Replacements in a minibinder against MraZ, one variant at a time

The target is the bacterial transcriptional regulator MraZ.

Target sequence: MEFQGVYYNSIDAKGRASIPARFREQLKELSEDDTLIVTQDRSGIVAYPVSEWNSFLAKFAQLPNDQFREDLYFTTVTPATHCTFDKQGRIQLPQSLREYCQLDTDGVRDVVIVGGARKIQIWNKTRYLEMLAEAEQRQVEARQKRIDLGL

Starting minibinder sequence: SRPRRAFEEFRENFEEFEEAAEENGGASERLFDSFEISLEIFRGIMPPEYAEAFEDMERRLRRLREAQ

Every structure and every outcome described here is a computed prediction, and nothing has been measured.

1. Q: The starting sequence is the first working design. Ser34 sits on the binder's helix 2. What happens with the replacement Ser34Thr?
A: The variant scores below the working design, which stays as it is. In the working design, Ser34 hydrogen-bonds to the target's His82 and packs against it. Thr34 has no reliably modelled position, so its own contacts cannot be read. Threonine keeps serine's hydroxyl and adds a methyl group, so a loss of hydrogen-bonding ability is not an obvious cause. The contacts leave this result unexplained.

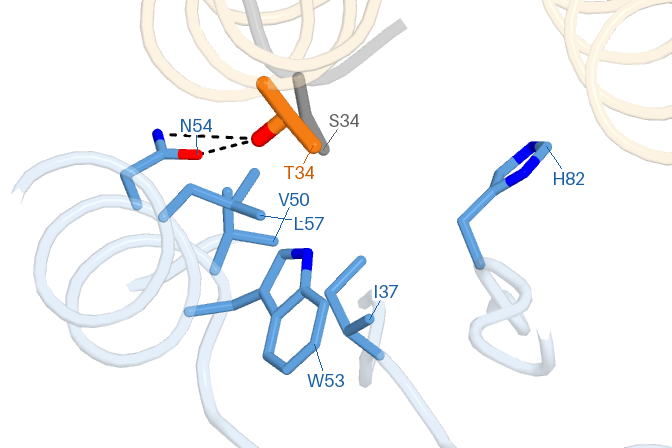
Close-up of Ser34Thr, with the old side chain in gray, the new one in orange, and target residues including Trp53, Asn54 and His82 in blue. Only one of the repeated predictions is pictured each time, with dashes for its possible hydrogen bonds; the text goes by what most predictions agree on, which may be fewer bonds.

2. Q: Arg30 is also on helix 2, and the replacement Arg30Asp turns a positive side chain into a negative one. How does the variant compare?
A: It comes out about level with the working design, so the replacement is tolerated but not carried forward. Arg30's side chain hydrogen-bonds to the backbone of the target's Ser31, forms a salt bridge with the target's Asp33 and lies against Ser51. Asp30 loses all of that and keeps only the hydrogen bond from its own backbone to Asn54. The contacts do not show why so large a loss costs so little. The side-chain contacts may simply contribute less to the prediction than their number suggests.

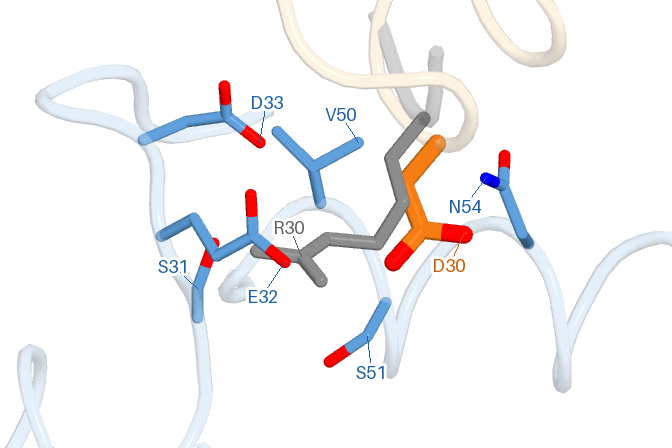
Close-up of Arg30Asp near the target's Ser31, Glu32, Asp33, Ser51 and Asn54.

3. Q: Leu31 is the next residue along helix 2. What does Leu31Phe do, with one nonpolar side chain taking the place of another?
A: The replacement is disfavored by the calculation, and the working design is unchanged. Leu31 rests against the target's Asp33, Thr35 and Val50. The placement of Phe31 is too uncertain to say what it touches. Since both residues are nonpolar, the likelier difficulty is the size and shape of the aromatic ring, though that is an inference.

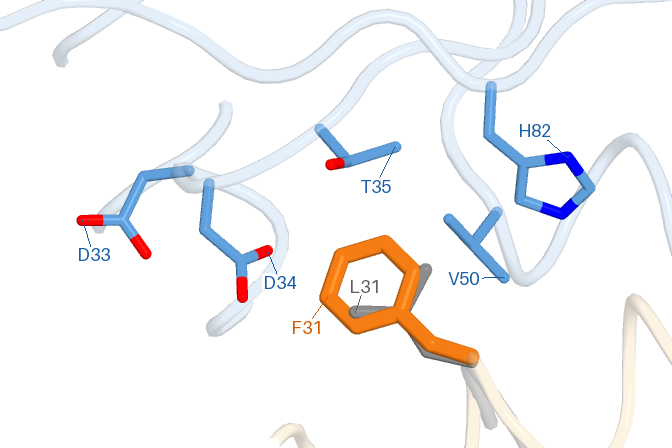
Close-up of Leu31Phe near the target's Asp33, Thr35, Val50 and His82.

4. Q: Three helix 2 residues now become glutamine together: Arg30Gln, Ser34Gln and Phe35Gln. Where does this variant land?
A: It is expected to be a weaker binder than the working design, which again stays put. Before the change, Arg30 contacts Ser31, Asp33, Ser51 and Asn54 of the target, Ser34 hydrogen-bonds to His82, and Phe35 packs against His82. None of the three glutamines is placed with confidence. Glutamine is polar and uncharged, so the variant gives up both a positive charge and an aromatic ring. Which replacement does the harm cannot be told from this variant.

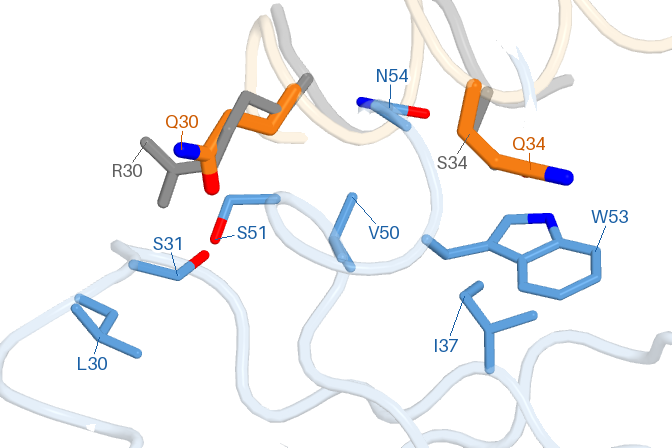
Close-up of Arg30Gln and Ser34Gln near the target's Leu30, Ser31, Ser51, Trp53 and Asn54.

5. Q: Leu31Phe returns, this time with Ile41Leu further along helix 2. How does the pair fare?
A: The pair is predicted to be damaging, and the working design is kept. Ile41 lies against the target's Tyr73 and Val77, and its backbone hydrogen-bonds to Tyr73. Leu31 has the contacts described for variant 3. Neither new side chain has a dependable modelled position. Leu31Phe is already unfavorable alone, which may account for the whole result, so the effect of Ile41Leu stays open.

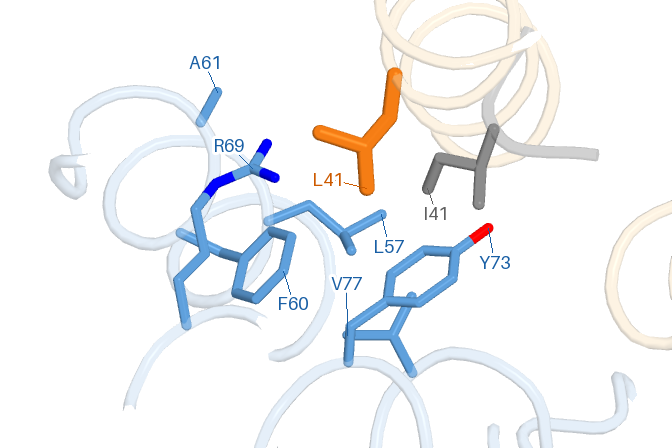
Close-up of Ile41Leu near the target's Leu57, Phe60, Tyr73 and Val77.

6. Q: Ser34Thr is now combined with its neighbor's replacement, Phe35Tyr. What does the calculation make of the two together?
A: This variant scores below the working design and is not adopted. Ser34 and Phe35 both contact the target's His82, Ser34 through a hydrogen bond and packing, Phe35 through packing alone. The modelled positions of Thr34 and Tyr35 are both uncertain. Because Ser34Thr alone is already unfavorable, the drop cannot be pinned on tyrosine, which keeps an aromatic ring and adds a hydroxyl.

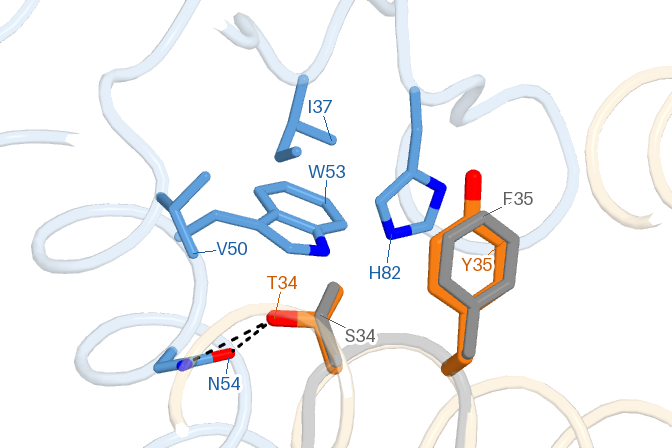
Close-up of Ser34Thr and Phe35Tyr near the target's Trp53, Asn54 and His82.

7. Q: Arg5His on helix 1 joins Leu31Ala and Ile41Phe on helix 2. What is the predicted effect of the three?
A: Taken together they are disfavored, leaving the working design in place. Arg5 forms a salt bridge with the target's Glu99 and packs against Ser96. Leu31 covers Asp33, Thr35 and Val50, while Ile41 meets Tyr73 and Val77. The new residues cannot be located confidently. One plausible contributor is alanine, which is much smaller than leucine and has less surface to offer Val50, but the three effects are not separated.

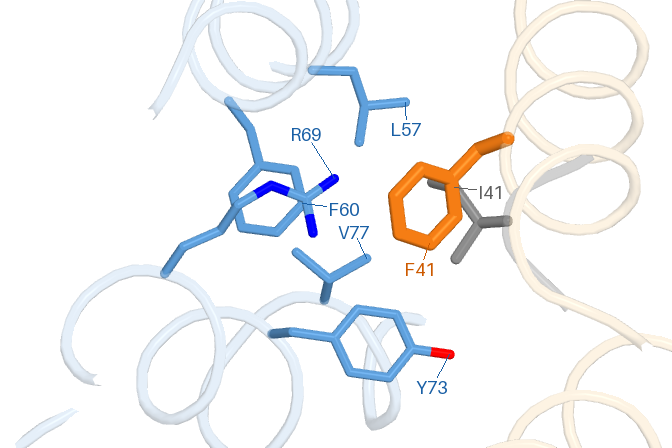
Close-up of Ile41Phe near the target's Leu57, Phe60, Tyr73 and Val77.

8. Q: Asn13 is on helix 1, facing the target from the other helix. What follows from Asn13Glu together with Leu31Ser?
A: The variant is expected to be a weaker binder, and the working design carries on unchanged. Asn13 touches the target's Thr81 and His82, and its side chain hydrogen-bonds to His82, including that residue's backbone. Leu31 has its usual nonpolar contact with Val50. Neither Glu13 nor Ser31 is modelled clearly. Serine is small and polar, a poor match for Val50, which may be part of the cause. The share due to Glu13 is unknown.

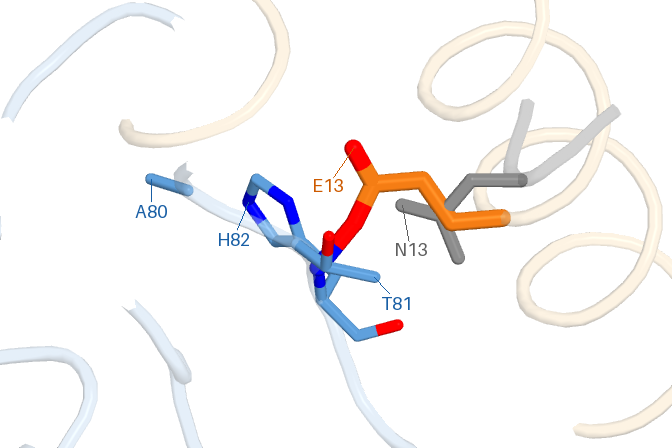
Close-up of Asn13Glu near the target's Ala80, Thr81 and His82.

9. Q: Three larger aromatic residues come in at once: Glu9Tyr on helix 1, with Leu31Tyr and Phe42Trp on helix 2. Does the prediction move?
A: It moves down, so the working design remains the reference. Glu9 hydrogen-bonds to the target's Ser96, Leu31 lies against Asp33, Thr35 and Val50, and Phe42 packs against Thr78. No trustworthy position emerges for any of the new side chains. Tyrosine at position 31 is bulkier than leucine, as phenylalanine is, so size may again matter there. The contributions of Tyr9 and Trp42 cannot be separated from it.

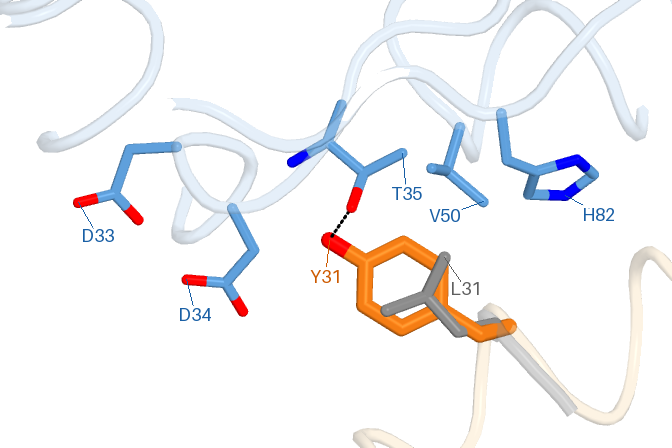
Close-up of Leu31Tyr near the target's Asp33, Thr35, Val50 and His82.

10. Q: Asn13Asp on helix 1 is paired with Ile37Trp on helix 2. How does this variant compare with the working design?
A: It scores above it, and both replacements are carried forward into a new working design. Asp13 makes the same contacts that Asn13 made, with Thr81 and His82 of the target. At position 37, isoleucine reaches only Leu57, whereas tryptophan packs against Leu57, Ala58 and Ala61. The larger nonpolar surface of tryptophan is a reasonable explanation, but the two replacements are never tested apart, so the credit stays shared.

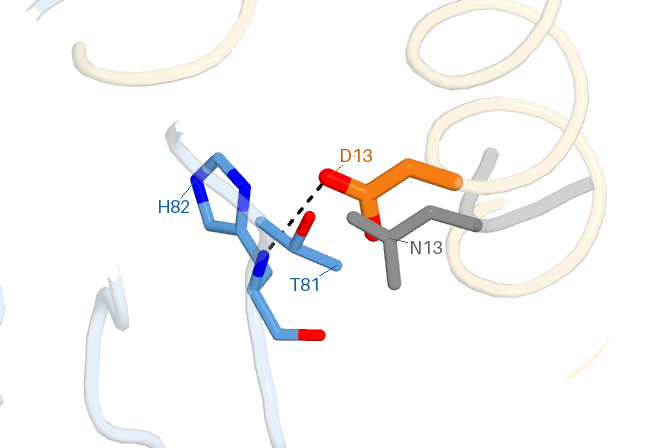
Close-up of Asn13Asp near the target's Thr81 and His82.

11. Q: On helix 2 of the new working design, the binder's own Asp33 becomes glutamate and Phe35 becomes glutamine. What do Asp33Glu and Phe35Gln do together?
A: They are predicted to be strongly damaging, and neither is kept. The binder's Asp33 has only a marginal contact with the target's Asn54, while Phe35 packs against His82. The variant's side chains are not placed reliably. Exchanging an aromatic ring for a polar chain beside His82 is the more drastic change chemically, so it may weigh more, but this variant alone cannot prove it.

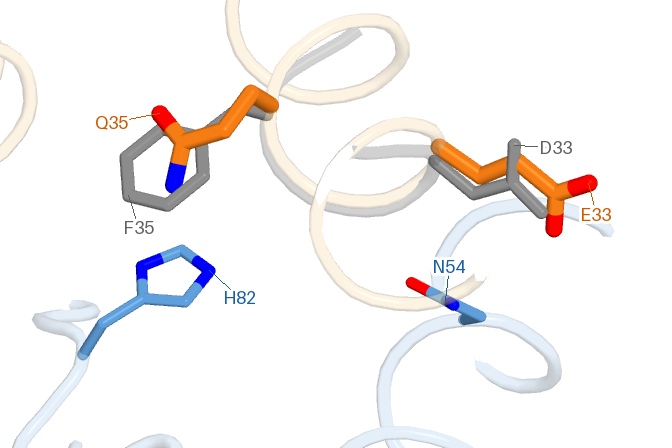
Close-up of Asp33Glu and Phe35Gln, with the variant laid onto the earlier design's pose, near the target's Asn54 and His82.

12. Q: Ile45 lies toward the end of helix 2. What is the effect of the single replacement Ile45Met?
A: It is predicted to be highly advantageous, far above the working design, and Met45 is carried forward. Ile45 packs against the target's Tyr73 alone, and Met45 reaches both Phe60 and Tyr73. Elsewhere, Phe42 gains contact with Tyr73, while Ala6 loses Thr78 and Ile41 loses Val77. Methionine's longer nonpolar chain probably suits this aromatic pair. As the only replacement made, it can take the credit.

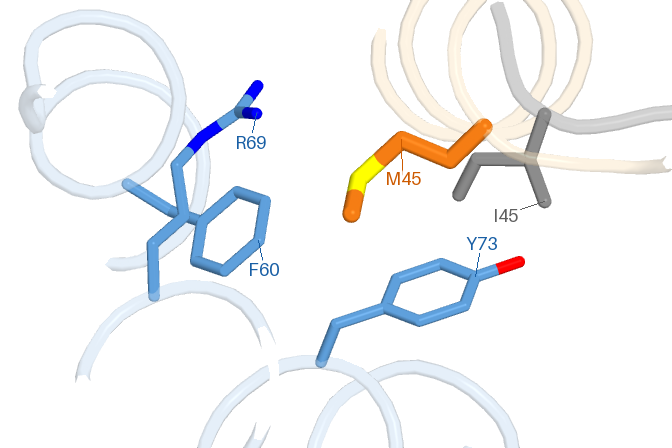
Close-up of Ile45Met near the target's Phe60, Arg69 and Tyr73.

13. Q: Leu31Phe is tried once more, now alone in the improved working design. Does the new setting alter its effect?
A: The replacement is still disfavored, this time by a wide margin, and leucine stays. Here the model places Phe31 clearly. It keeps contact with the target's Asp33 and Thr35 but exchanges Val50 for His82, and Phe42 gains contact with Val77. Losing the nonpolar partner Val50 is a likely part of the cost, although the contacts gained elsewhere make the size of the drop hard to explain fully.

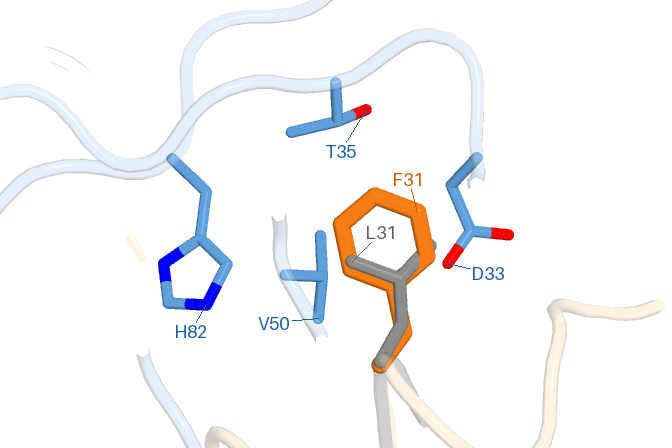
Close-up of Leu31Phe in the improved design, near the target's Asp33, Thr35, Val50 and His82.

14. Q: Glu9Ser on helix 1 is combined with Ser34Val and Phe42His on helix 2. Where does the three-way variant stand?
A: It is favored by the calculation, and all three replacements enter the working design. Ser9 gives up Glu9's hydrogen bond to Ser96 for a marginal contact with Thr78. Val34 loses the hydrogen bond to His82 but packs against Trp53, and its backbone keeps its hydrogen bond to Asn54. His42 still lies against Tyr73 and Thr78 and adds a hydrogen bond to Tyr73. Ala6 regains Thr78, while Arg5 loses its salt bridge with Glu99, Asp13 its packing against His82, and Leu31 its contact with Asp33. Nonpolar valine beside Trp53 is one plausible benefit, but the gain belongs to the set.

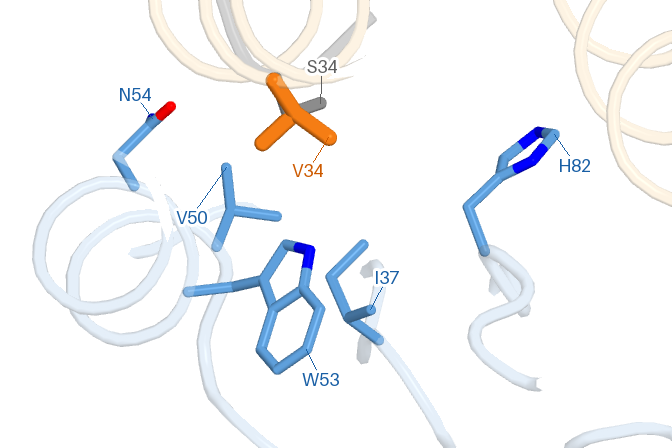
Close-up of Ser34Val near the target's Val50, Trp53, Asn54 and His82.

15. Q: Ser28 is in the loop before helix 2. What do Ser28His and Ile41Leu do together?
A: They put the variant far below the working design, so both are dropped. Ser28 hydrogen-bonds to the target's Asp33, whereas His28 only packs against it. Ile41 touches Leu57, Phe60 and Tyr73, while Leu41 keeps the first two and exchanges Tyr73 for Ala61. Losing an aromatic partner and a hydrogen bond could both contribute, and nothing here separates them.

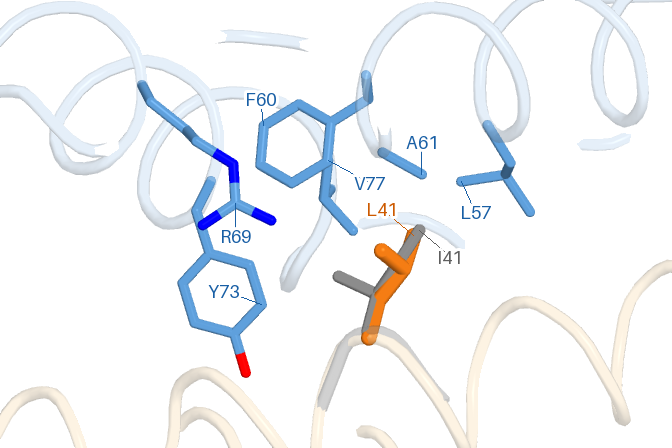
Close-up of Ile41Leu near the target's Leu57, Phe60, Ala61 and Tyr73.

16. Q: Three helix 1 residues change at once: Ala6Thr, Asp13Ser and Glu16Arg. What is the predicted result?
A: The variant is practically equal to the working design, so the replacements are tolerated but not adopted. Thr6 packs against the target's Thr78, just as Ala6 does. Ser13 hydrogen-bonds to Thr81 and His82 but gives up Asp13's bond to the backbone of His82. Arg16, replacing a glutamate with only a marginal contact, now hydrogen-bonds to that backbone and to Thr81, and packs against His82. The gains and losses may roughly cancel.

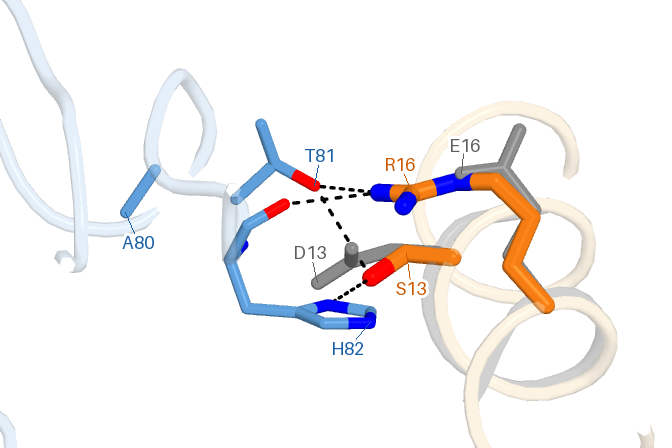
Close-up of Asp13Ser and Glu16Arg near the target's Ala80, Thr81 and His82.

17. Q: Position 45 is revisited with Met45Lys, which exchanges a nonpolar chain for a positively charged one. How does it score?
A: It scores far below the working design, and methionine is retained. Met45 packs against the target's Tyr73, while Lys45 has no position the model is sure of. A charged group is probably a poor substitute for nonpolar contact with this aromatic residue. With no other replacement present, the loss can be assigned to position 45.

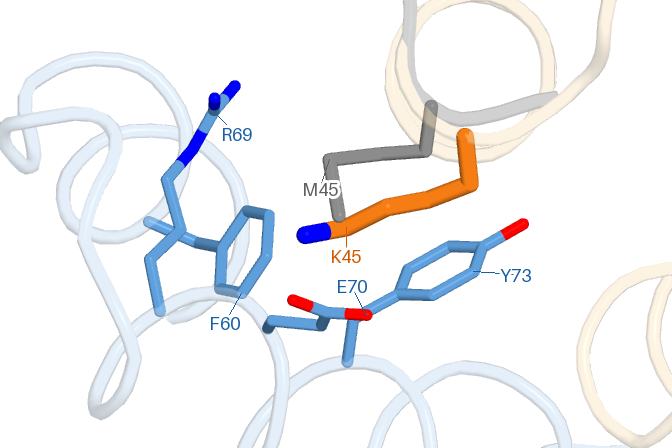
Close-up of Met45Lys, with the variant laid onto the earlier design's pose, near the target's Phe60, Arg69, Glu70 and Tyr73.

18. Q: What does Phe35Leu do when it is the only replacement, keeping a nonpolar side chain but removing the ring?
A: It is predicted to be severely damaging, so phenylalanine stays. Leu35 still packs against the target's His82, and there are even small gains, with Asp13 touching His82 and Val34 touching Asn54. A simple list of contacts therefore does not explain the result. The missing aromatic ring is the most obvious chemical difference and may be what matters beside His82.

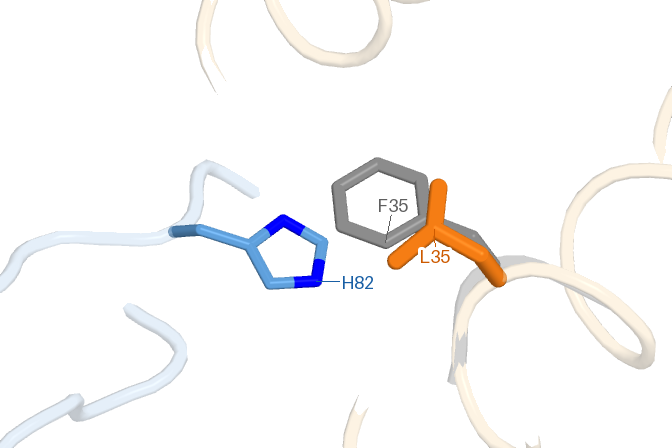
Close-up of Phe35Leu near the target's His82.

19. Q: The same position now receives a small polar residue, Phe35Ser. What is the outcome?
A: This variant, too, is expected to be a much weaker binder, and the working design stands. Ser35 makes only slight contact with the target's His82. The backbone hydrogen bonds from Arg30 and Val34 to Asn54 disappear as well, although Asp13 gains contact with His82, Leu31 with Asp33, and Val34 with Asn54. Serine has neither the size nor the ring of phenylalanine, which likely explains much of the loss.

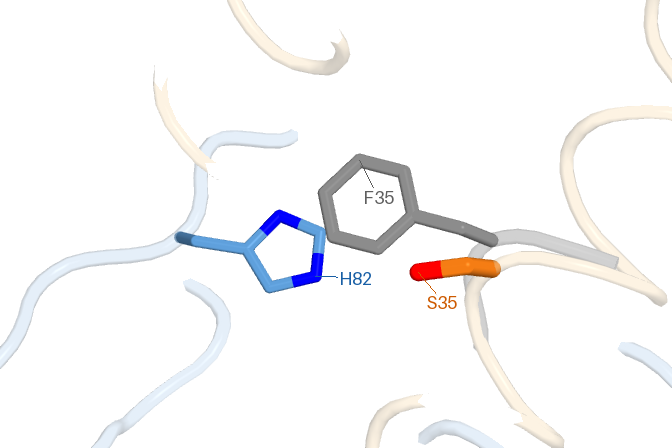
Close-up of Phe35Ser near the target's His82.

The best design overall is the working design reached with variant 14. It carries Glu9Ser, Asn13Asp, Ser34Val, Ile37Trp, Phe42His and Ile45Met, and is predicted to be a far stronger binder than the starting sequence.

Final minibinder sequence: SRPRRAFESFREDFEEFEEAAEENGGASERLFDVFEWSLEIHRGMMPPEYAEAFEDMERRLRRLREAQ

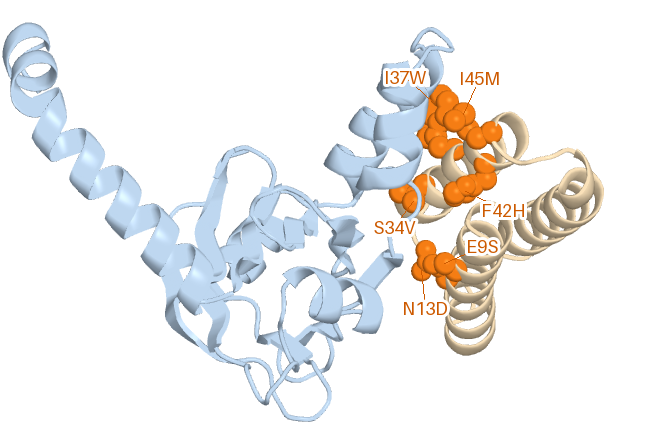
The whole final complex, with the target in pale blue, the binder in pale orange, and the side chains that differ from the start as orange spheres.

What this target wants from a binder

The predictions favor a helix 2 that presents mostly nonpolar and aromatic side chains. Position 35 needs phenylalanine against the target's His82: leucine and serine each fail badly alone, and glutamine does poorly in combinations. Tyrosine is untested by itself. Position 31 favors leucine near Val50. Phenylalanine loses both times it is tried alone, and alanine, serine and tyrosine appear only in losing combinations.

Position 45 wants a long, nonpolar chain near Tyr73. Methionine beats isoleucine, and lysine is a change to avoid. Tryptophan at 37, over Leu57, Ala58 and Ala61, looks favorable, as do valine at 34 near Trp53 and histidine at 42 near Tyr73, but each arrives with other replacements. Isoleucine at 41 is best left alone, with the caution that its replacements are never tested singly.

The polar edge is more forgiving. Aspartate replaces Arg30 at little predicted cost in the starting design, and position 13 accepts asparagine, aspartate or serine near Thr81 and His82 in the combinations tried. Glutamate there appears only in a losing pair. The broad lesson is to protect the nonpolar and aromatic contacts of helix 2 first, and to explore polar changes around them.